The target was the S-protein homolog from Handroanthus impetiginosus.

Target sequence: MAHILKKSVLFFLLYQFFFLQPMAKKCFLTDRFEVHVLNALPPNSPPLFAHCASGDDDLGNRTLSYPNQEFHWSFCESILHNTFFFCTLSWGPKHTYLIAYKSGWNSKCPSFVCTFAAKTDGIYFSGEIPVALKKVINW

Starting antibody Fv, with each chain numbered sequentially: VH: EVQLVQSGAEVKKPGESLRISCKGSGYTFTDYYITWVRQMPGKGLEWMGRIDPYNSKTNYSPSFQGHVTISADKSISTAYLQWSSLKASDTAMYYCARDNEFLLSVFEYWGQGTLVTVSS VL: DIQMTQSPSSLSASVGDRVTITCRASQSIESLLNWYQQKPGKAPKLLIYAASVLQSGVPSRFSGSGSGTDFTLTISSLQPEDFATYYCQQGYDSSSITFGQGTKVEIK

This is the structural model for those sequences.
């Protein structure tokens, strides 16, 4: 009896590891979100510099040199509902910061994907798939 | 051009009800919170609360919870601030502002204000 | 609740003077501090966000600095149109927004 249960548990764990690994990214009691930061600037523009962080994670300095270059990250919403990511963005002489995610943003990112795109006149956002960008910040 | 246009000045008596409005234009109304700010005569700015027009969820300052109601009608891009029973201490200027949560509650655009006078 | 304290409450200055207004938060708000100008009978106008980022269309004589708990708004050369009351505002706790009590700048 105990030997049969151990084998069944091992099979389930191996199945999760090899075949359900994307599903194993599911969060405990909370939703999983993904945030994208995209260079939507014209060709031959100066590079877009981005630095994003939360209280727990520093995602490092990122240089997005080419149109359509991006970086993204995923995370689990905190059980305490205190998840918070912010970014600083720089493009030539222009700079801003933005809130890239905050607990409760299921309403802004109903797809669980939040996309931010830097354009010449500001920062654009979409919480939808397919992406439907609207300007949210002026440079 | 982003604009927030508020309803006109009001003169009321204590105990009367009142609803003032803030109509947004030049942007997608449901993409931003609307915040309400009180300024009593000769005093500073006080945050009263906010509404997400997309789903009508509200947050209130503890000082105003239960004293006012914030609502919105997204079909006409309008937010409201209302009292069921005004007091003389409600005499103030009331502003609405577009709350840009992407900048952590930066108020880039403001309504012109609605003066509410409550006197016996 | 994050309390914001401005200093001074009022000041008098001459055209051309350098004016400095300070704002102190009761706890760290990182750089998430905004500055507004308000003239009598008018709505507040955003000057600076994120402690130091100048809003589009705001004259370059305005600047902001600071992080953590201590923040400064500077007017490098005061102009007659700068007679107004100035407010700081924290956005760090967006569920409980707070303003400083204001600083009235009077022209001598």
């Amino acid at each position: 009896m105990a030997h049969i249960l151990k084998k069944s548990v091992l099979f389930f764990l191996l199945y999760q590891f090899f075949f359900l690994q994307p599903m194993a990214k599911k969060c405990f009691l909370t939703d999983r979100f993904e945030v994208h930061v995209l260079n939507a600037l014209p060709p031959n523009s100066p590079p877009l510099f981005a630095h994003c962080a939360s209280g727990d994670d520093d995602l490092g300095n990122r240089t997005l040199s080419y149109p359509n270059q991006e970086f993204h990250w995923s995370f689990c919403e905190s059980i305490l509902h205190n998840t918070f990511f912010f970014c600083t963005l720089s493009w030539g002489p222009k700079h801003t910061y933005l809130i890239a995610y905050k607990s409760g943003w299921n309403s802004k990112c109903p797809s669980f994907v939040c996309t931010f795109a830097a354009k010449t006149d500001g920062i654009y956002f979409s919480g939808e798939i397919p992406v439907a960008l609207k300007k949210v910040i002026n440079w | 051009e982003v604009q927030l246009v508020q309803s006109g000045a009001e003169v009321k008596k204590p105990g009367e009800s009142l609803r003032i409005s803030c109509k947004g234009s030049g942007y997608t109304f449901t993409d931003y919170y609307i915040t309400w700010v009180r300024q009593m005569p000769g005093k500073g700015l006080e945050w009263m609360g906010r509404i997400d027009p997309y789903n009508s969820k509200t947050n209130y300052s503890p000082s105003f919870q239960g004293h006012v109601t914030i609502s919105a009608d997204k079909s006409i891009s309008t937010a409201y601030l209302q009292w069921s029973s005004l007091k003389a201490s409600d005499t103030a200027m009331y502003y609405c502002a577009r709350d840009n949560e992407f900048l952590l509650s930066v108020f880039e655009y403001w309504g012109q204000g609605t003066l509410v006078t409550v006197s016996s | 609740d994050i309390q914001m304290t401005q200093s001074p409450s009022s000041l008098s200055a001459s055209v051309g003077d350098r004016v400095t207004i300070t704002c102190r938060a009761s706890q760290s708000i990182e750089s998430l501090l905004n500055w507004y100008q308000q003239k009598p009978g008018k709505a507040p106008k955003l000057l600076i966000y994120a402690a130091s980022v100048l809003q589009s269309g705001v004259p370059s004589r305005f600047s902001g600095s600071g992080s953590g708990t201590d923040f400064t708004l500077t007017i490098s050369s005061l102009q007659p149109e700068d007679f107004a009351t100035y407010y700081c505002q924290q956005g760090y706790d967006s569920s409980s927004i707070t303003f400083g009590q204001g600083t009235k700048v009077e022209i001598k």

All structures and effects on binding described here were computational predictions, and none was measured.

## Round 1: heavy-chain Y32F + light-chain V53T

Heavy-chain Y32F in CDR-H1, together with light-chain V53T in CDR-L2, was predicted to improve binding, and both changes were kept. Y32 had only grazed the target's K135 and V136, whereas F32 settled against V136, a nonpolar neighbor that plausibly suited a ring without a hydroxyl. Light-chain T53 gave up the valine's contact with target H95.

Nearby, heavy-chain D31 exchanged its salt bridge to target K134 for a backbone hydrogen bond to K108. Heavy-chain Y54 came to rest on target S107, and heavy-chain E101 formed a salt bridge with target K102. This round alone could not apportion credit between the changes.

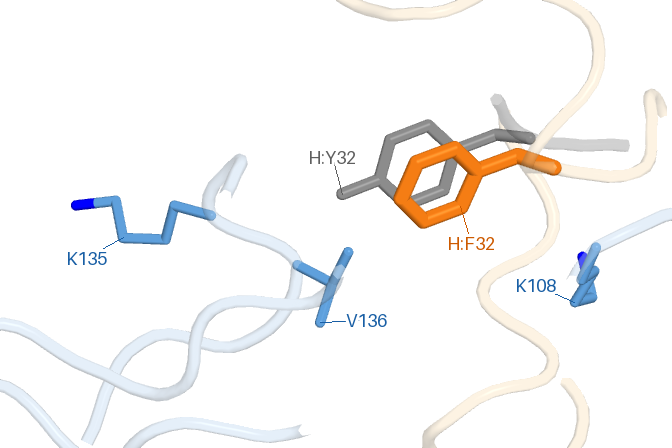
Heavy-chain Y32F is shown beside target K108, K135 and V136, with the old side chain in gray, the new one in orange and target residues in blue. Throughout, dashed lines are the polar contacts of just the one model drawn; the discussion ignores those that don't recur across predictions.

## Round 2: heavy-chain F32Y

The modelled interaction got weaker when heavy-chain F32Y restored the tyrosine, so F32 stayed. The ring again only skimmed target K135 and V136, and heavy-chain D52 lost its hydrogen bond to target S107. A new salt bridge between heavy-chain E101 and target K108 did not compensate. Because it was made alone, this reversal showed that phenylalanine mattered in its own right, probably by fitting more closely against V136.

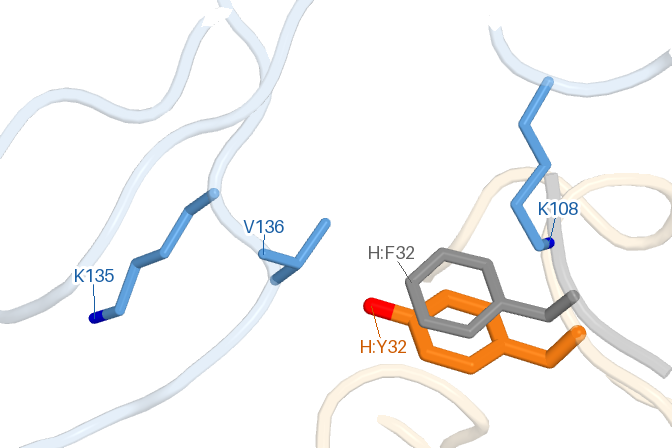
Heavy-chain F32Y is shown with target K108, K135 and V136.

## Round 3: heavy-chain F102M + V106Q

Heavy-chain F102M + V106Q, both in CDR-H3, was computed to be strongly unfavorable and was discarded. F102 had lain among the target's W105, K108, F116, F125, V136 and I137, its backbone hydrogen-bonded to that of I99. Methionine kept that bond and much of the packing but lost K108 and I137. Q106 did not retain the valine's faint contact with target Y97.

Within the same loop, L103 lost its hold on target Y97, and L104 moved from target F84 toward Y97. A flexible methionine may have filled the largely aromatic pocket less well than a flat ring, although V106Q could have shared the blame.

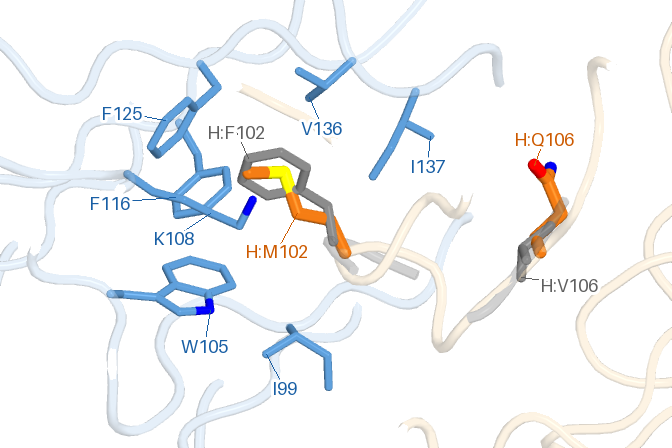
Heavy-chain F102M + V106Q is shown with target I99, W105, K108, F116, F125, V136 and I137.

## Round 4: heavy-chain F32Y + S105G

Combining heavy-chain F32Y with S105G in CDR-H3 was predicted to be very harmful, and neither change was retained. Y32 now hydrogen-bonded to the backbone of target V136, but the binder shifted on the target. Heavy-chain D31 lost its bond to target K108, while D52 and Y54 both let go of target S107.

Neither serine nor glycine at heavy-chain position 105 touched the target consistently. Since the penalty exceeded that of F32Y alone, glycine may have loosened the conformation of CDR-H3.

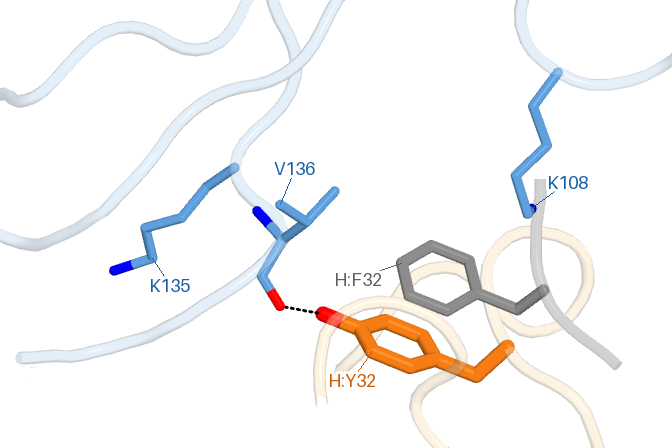
Heavy-chain F32Y is shown near target K108, K135 and V136.

## Round 5: heavy-chain L104V + light-chain Q55T

The variant with heavy-chain L104V in CDR-H3 and light-chain Q55T in CDR-L2 was expected to be a weaker binder and was set aside. L104 had reached the target's F84 and I99, whereas the shorter valine lay against Y97. Neighboring heavy-chain L103 lost both its packing and its backbone hydrogen bond with Y97, although light-chain Y49 gained a hydrogen bond to target T96.

Light-chain position 55 made no lasting contact in either form. The loss of leucine's reach was therefore the likelier cause, though it was not tested alone.

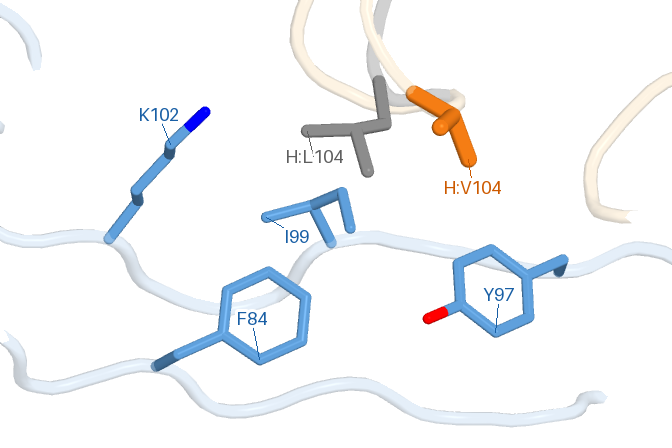
Heavy-chain L104V is shown with target F84, Y97, I99 and K102.

## Round 6: heavy-chain T28I + light-chain L32F

Heavy-chain T28I in CDR-H1 and light-chain L32F in CDR-L1 were together computed to be favorable, and this variant became the best design so far. T28 had scarcely reached target K134, but isoleucine lay against it, presumably using the hydrocarbon portion of the lysine. Light-chain L32 had brushed target Y97, whereas F32 met the aromatic ring of target F86. Each change turned a marginal contact into a firmer one with a larger nonpolar side chain, and either or both could have supplied the gain.

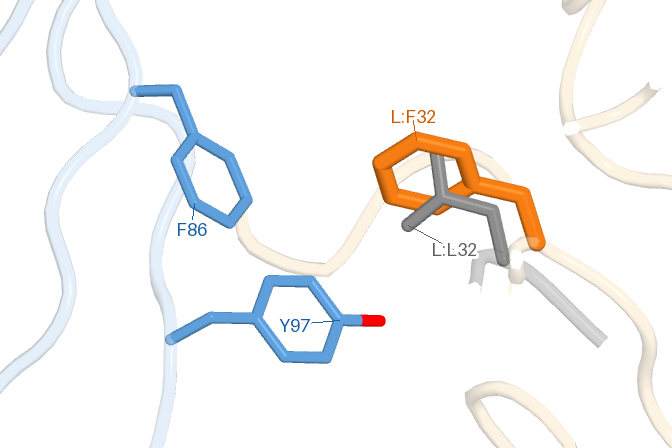
Light-chain L32F is shown with target F86 and Y97.

## Round 7: heavy-chain F32Y

On this new background, heavy-chain F32Y was predicted to impair binding and was rejected. Close contact with target V136 gave way to glancing contacts with K108, K135 and V136. Nothing else at the interface was gained or lost, which supported the inference that the hydroxyl kept the ring from seating well.

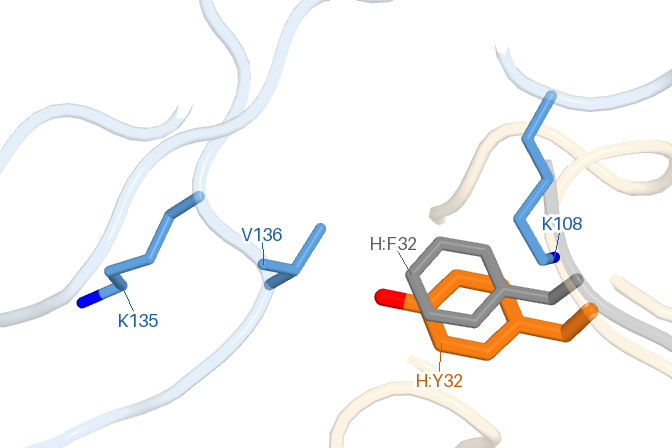
Heavy-chain F32Y is shown alongside target K108, K135 and V136.

## Round 8: heavy-chain D52E + light-chain Y49H

Heavy-chain D52E in CDR-H2, paired with the light-chain framework change Y49H, was predicted to be harmless but brought no gain, so it was not adopted. The longer glutamate still hydrogen-bonded to target S107, and histidine lay against target Y97 as tyrosine had. Both changes conserved the relevant chemistry, a carboxylate in one case and a flat ring in the other, which probably explained the tolerance.

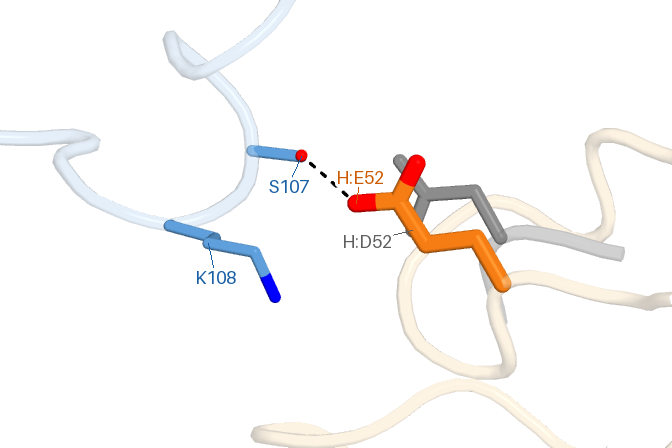
Heavy-chain D52E is shown with target S107 and K108.

## Round 9: heavy-chain E101W

With heavy-chain E101W in CDR-H3, the modelled interaction got much weaker, and the change was dropped. Tryptophan replaced the salt bridge to target K102 with packing against target W105 and K108. Heavy-chain D31 and F102 both lost contact with K108, while heavy-chain R50 no longer sat near the like charge of target K102. The contacts alone did not explain so large a penalty, but the rigid indole may have been too bulky beside this target loop.

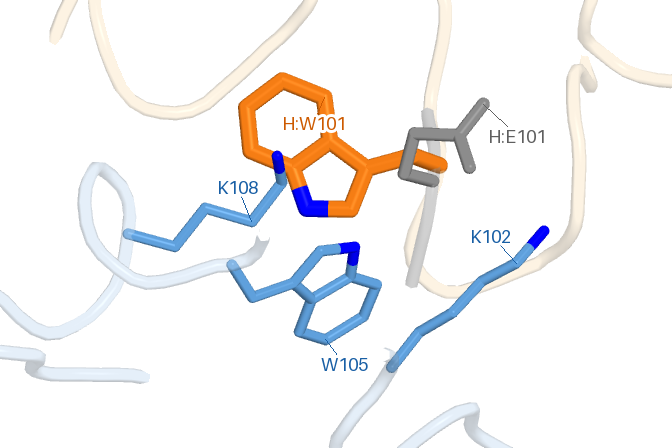
Heavy-chain E101W is shown with target K102, W105 and K108.

## Round 10: heavy-chain Y54P

Heavy-chain Y54P in CDR-H2 was computed to be neutral, and the best design so far kept its tyrosine. Proline rested against target S107 just as the larger residue had. This contact apparently required neither an aromatic ring nor a hydroxyl.

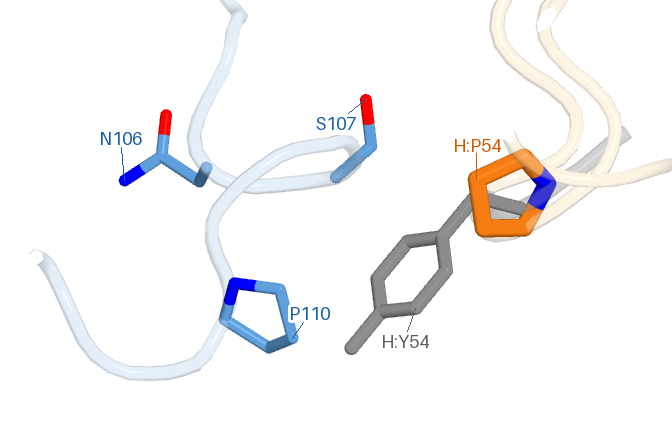
Heavy-chain Y54P is shown with target N106, S107 and P110.

## Round 11: heavy-chain Y54F + light-chain A50V

Heavy-chain Y54F with light-chain A50V in CDR-L2 was predicted to be harmful and was not carried forward. F54 preserved the contact with target S107, and V50 preserved that with target Y97. However, heavy-chain L103 lost its backbone hydrogen bond and packing with Y97, and light-chain F32 parted from target F86.

Position 54 had already tolerated proline, and these losses clustered around Y97. Crowding by the branched valine was thus the more plausible cause, although no variant isolated it.

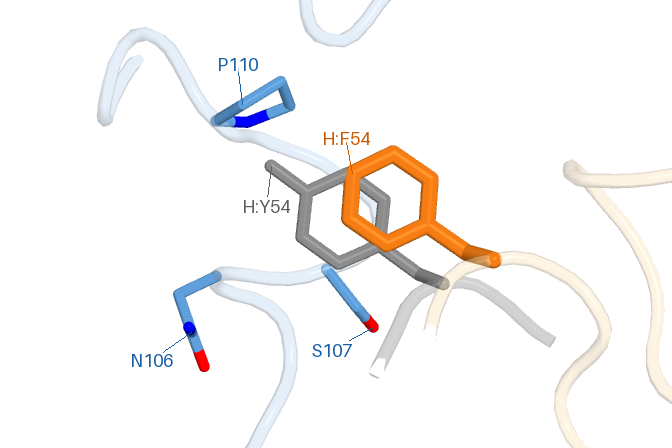
Heavy-chain Y54F is shown with target N106, S107 and P110.

## Round 12: heavy-chain F102L + light-chain S94L

Heavy-chain F102L combined with light-chain S94L in CDR-L3 was expected to give a far weaker binder and was discarded. The first change removed the ring from the pocket lined by target W105, F116 and F125, and the second removed a serine that had hydrogen-bonded to target K102. The complex could no longer be modelled reliably, so no new contacts could be assigned and the two effects could not be separated.

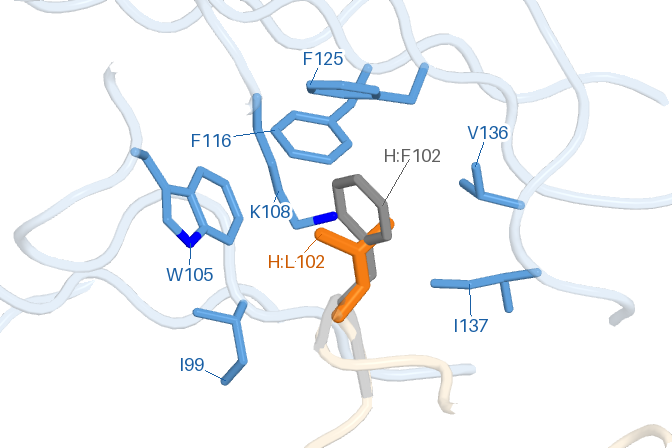
Heavy-chain F102L is shown with target I99, W105, K108, F116, F125, V136 and I137.

## Round 13: heavy-chain F102S

Heavy-chain F102S alone was predicted to impair binding severely, and F102 was retained. Again, no dependable binding arrangement emerged. A small polar serine could hardly replace the phenylalanine's extensive contact with the target's hydrophobic pocket. Taken with the methionine and leucine variants, this single change suggested that the ring anchored the interface.

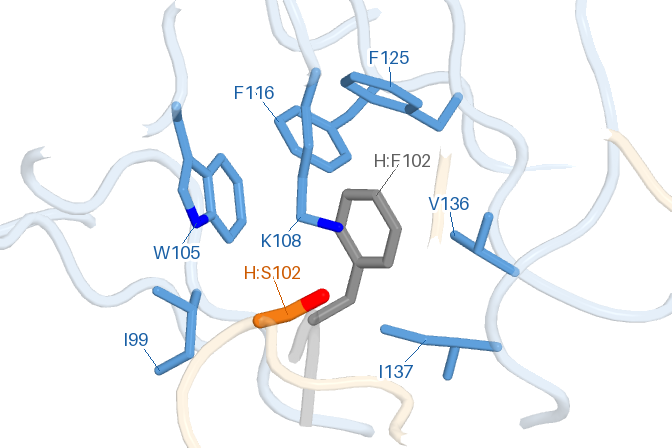
Heavy-chain F102S, laid onto the earlier design's pose, is shown with target I99, W105, K108, F116, F125, V136 and I137.

## Round 14: heavy-chain E101L

Heavy-chain E101L was predicted to be helpful and was kept. Like tryptophan, leucine gave up the salt bridge to target K102 and lay against target W105 and K108. Heavy-chain D31 and F102 again lost K108, and heavy-chain R50 was again clear of target K102.

This time, however, target K108 found new heavy-chain partners: a backbone hydrogen bond from T30, packing from Y33 and a salt bridge with D52. The original salt bridge was evidently dispensable, and the smaller leucine seemed to supply nonpolar contact while leaving room for the lysine to settle.

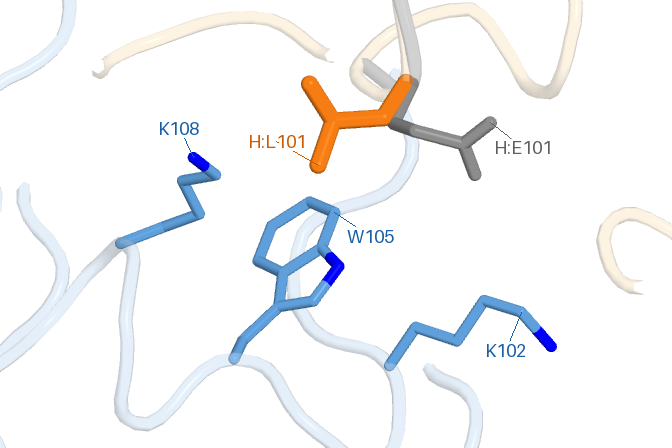
Heavy-chain E101L is shown with target K102, W105 and K108.

The round 14 design was the best overall, carrying heavy-chain T28I + Y32F + E101L and light-chain L32F + V53T. Its interface was modelled with confidence, and it was expected to be a much stronger binder than the starting antibody.

Final sequence: VH: EVQLVQSGAEVKKPGESLRISCKGSGYIFTDFYITWVRQMPGKGLEWMGRIDPYNSKTNYSPSFQGHVTISADKSISTAYLQWSSLKASDTAMYYCARDNLFLLSVFEYWGQGTLVTVSS VL: DIQMTQSPSSLSASVGDRVTITCRASQSIESFLNWYQQKPGKAPKLLIYAASTLQSGVPSRFSGSGSGTDFTLTISSLQPEDFATYYCQQGYDSSSITFGQGTKVEIK

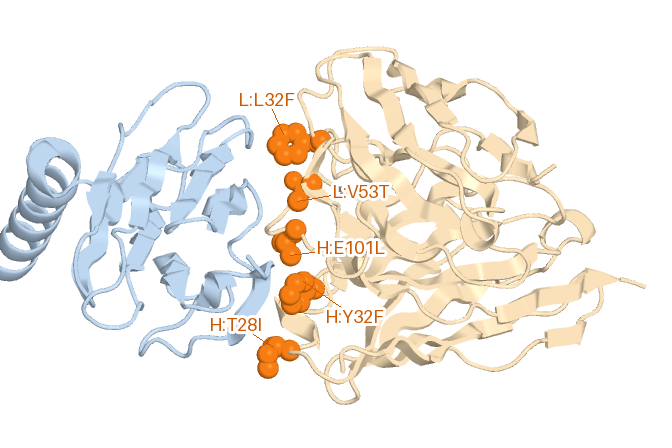
The whole final complex is shown with the target in pale blue, the binder in pale orange and the side chains that differ from the start as orange spheres.

The predictions favored a hydrophobic CDR-H3 centered on heavy-chain F102, with its ring among target W105, F116, F125, V136 and I137 and its backbone paired with I99. Around it in the heavy chain, N100 bonded to the backbone of target V136, L103 held target Y97, and L104 reached target F84 and I99. Position 101 did best with a medium-sized nonpolar residue, and position 32 with phenylalanine against target V136. The target's S107 and K108 were served by a carboxylate at heavy-chain position 52, while position 54 was permissive. Heavy-chain I28 against target K134 and light-chain F32 against target F86 were favored as a pair.

The predictions argued against replacing heavy-chain F102, or placing tyrosine at heavy-chain 32 or tryptophan at 101. On the less direct evidence of paired changes, they also disfavored shortening heavy-chain L104, putting glycine at heavy-chain 105, and enlarging light-chain A50 beside the target's Y97.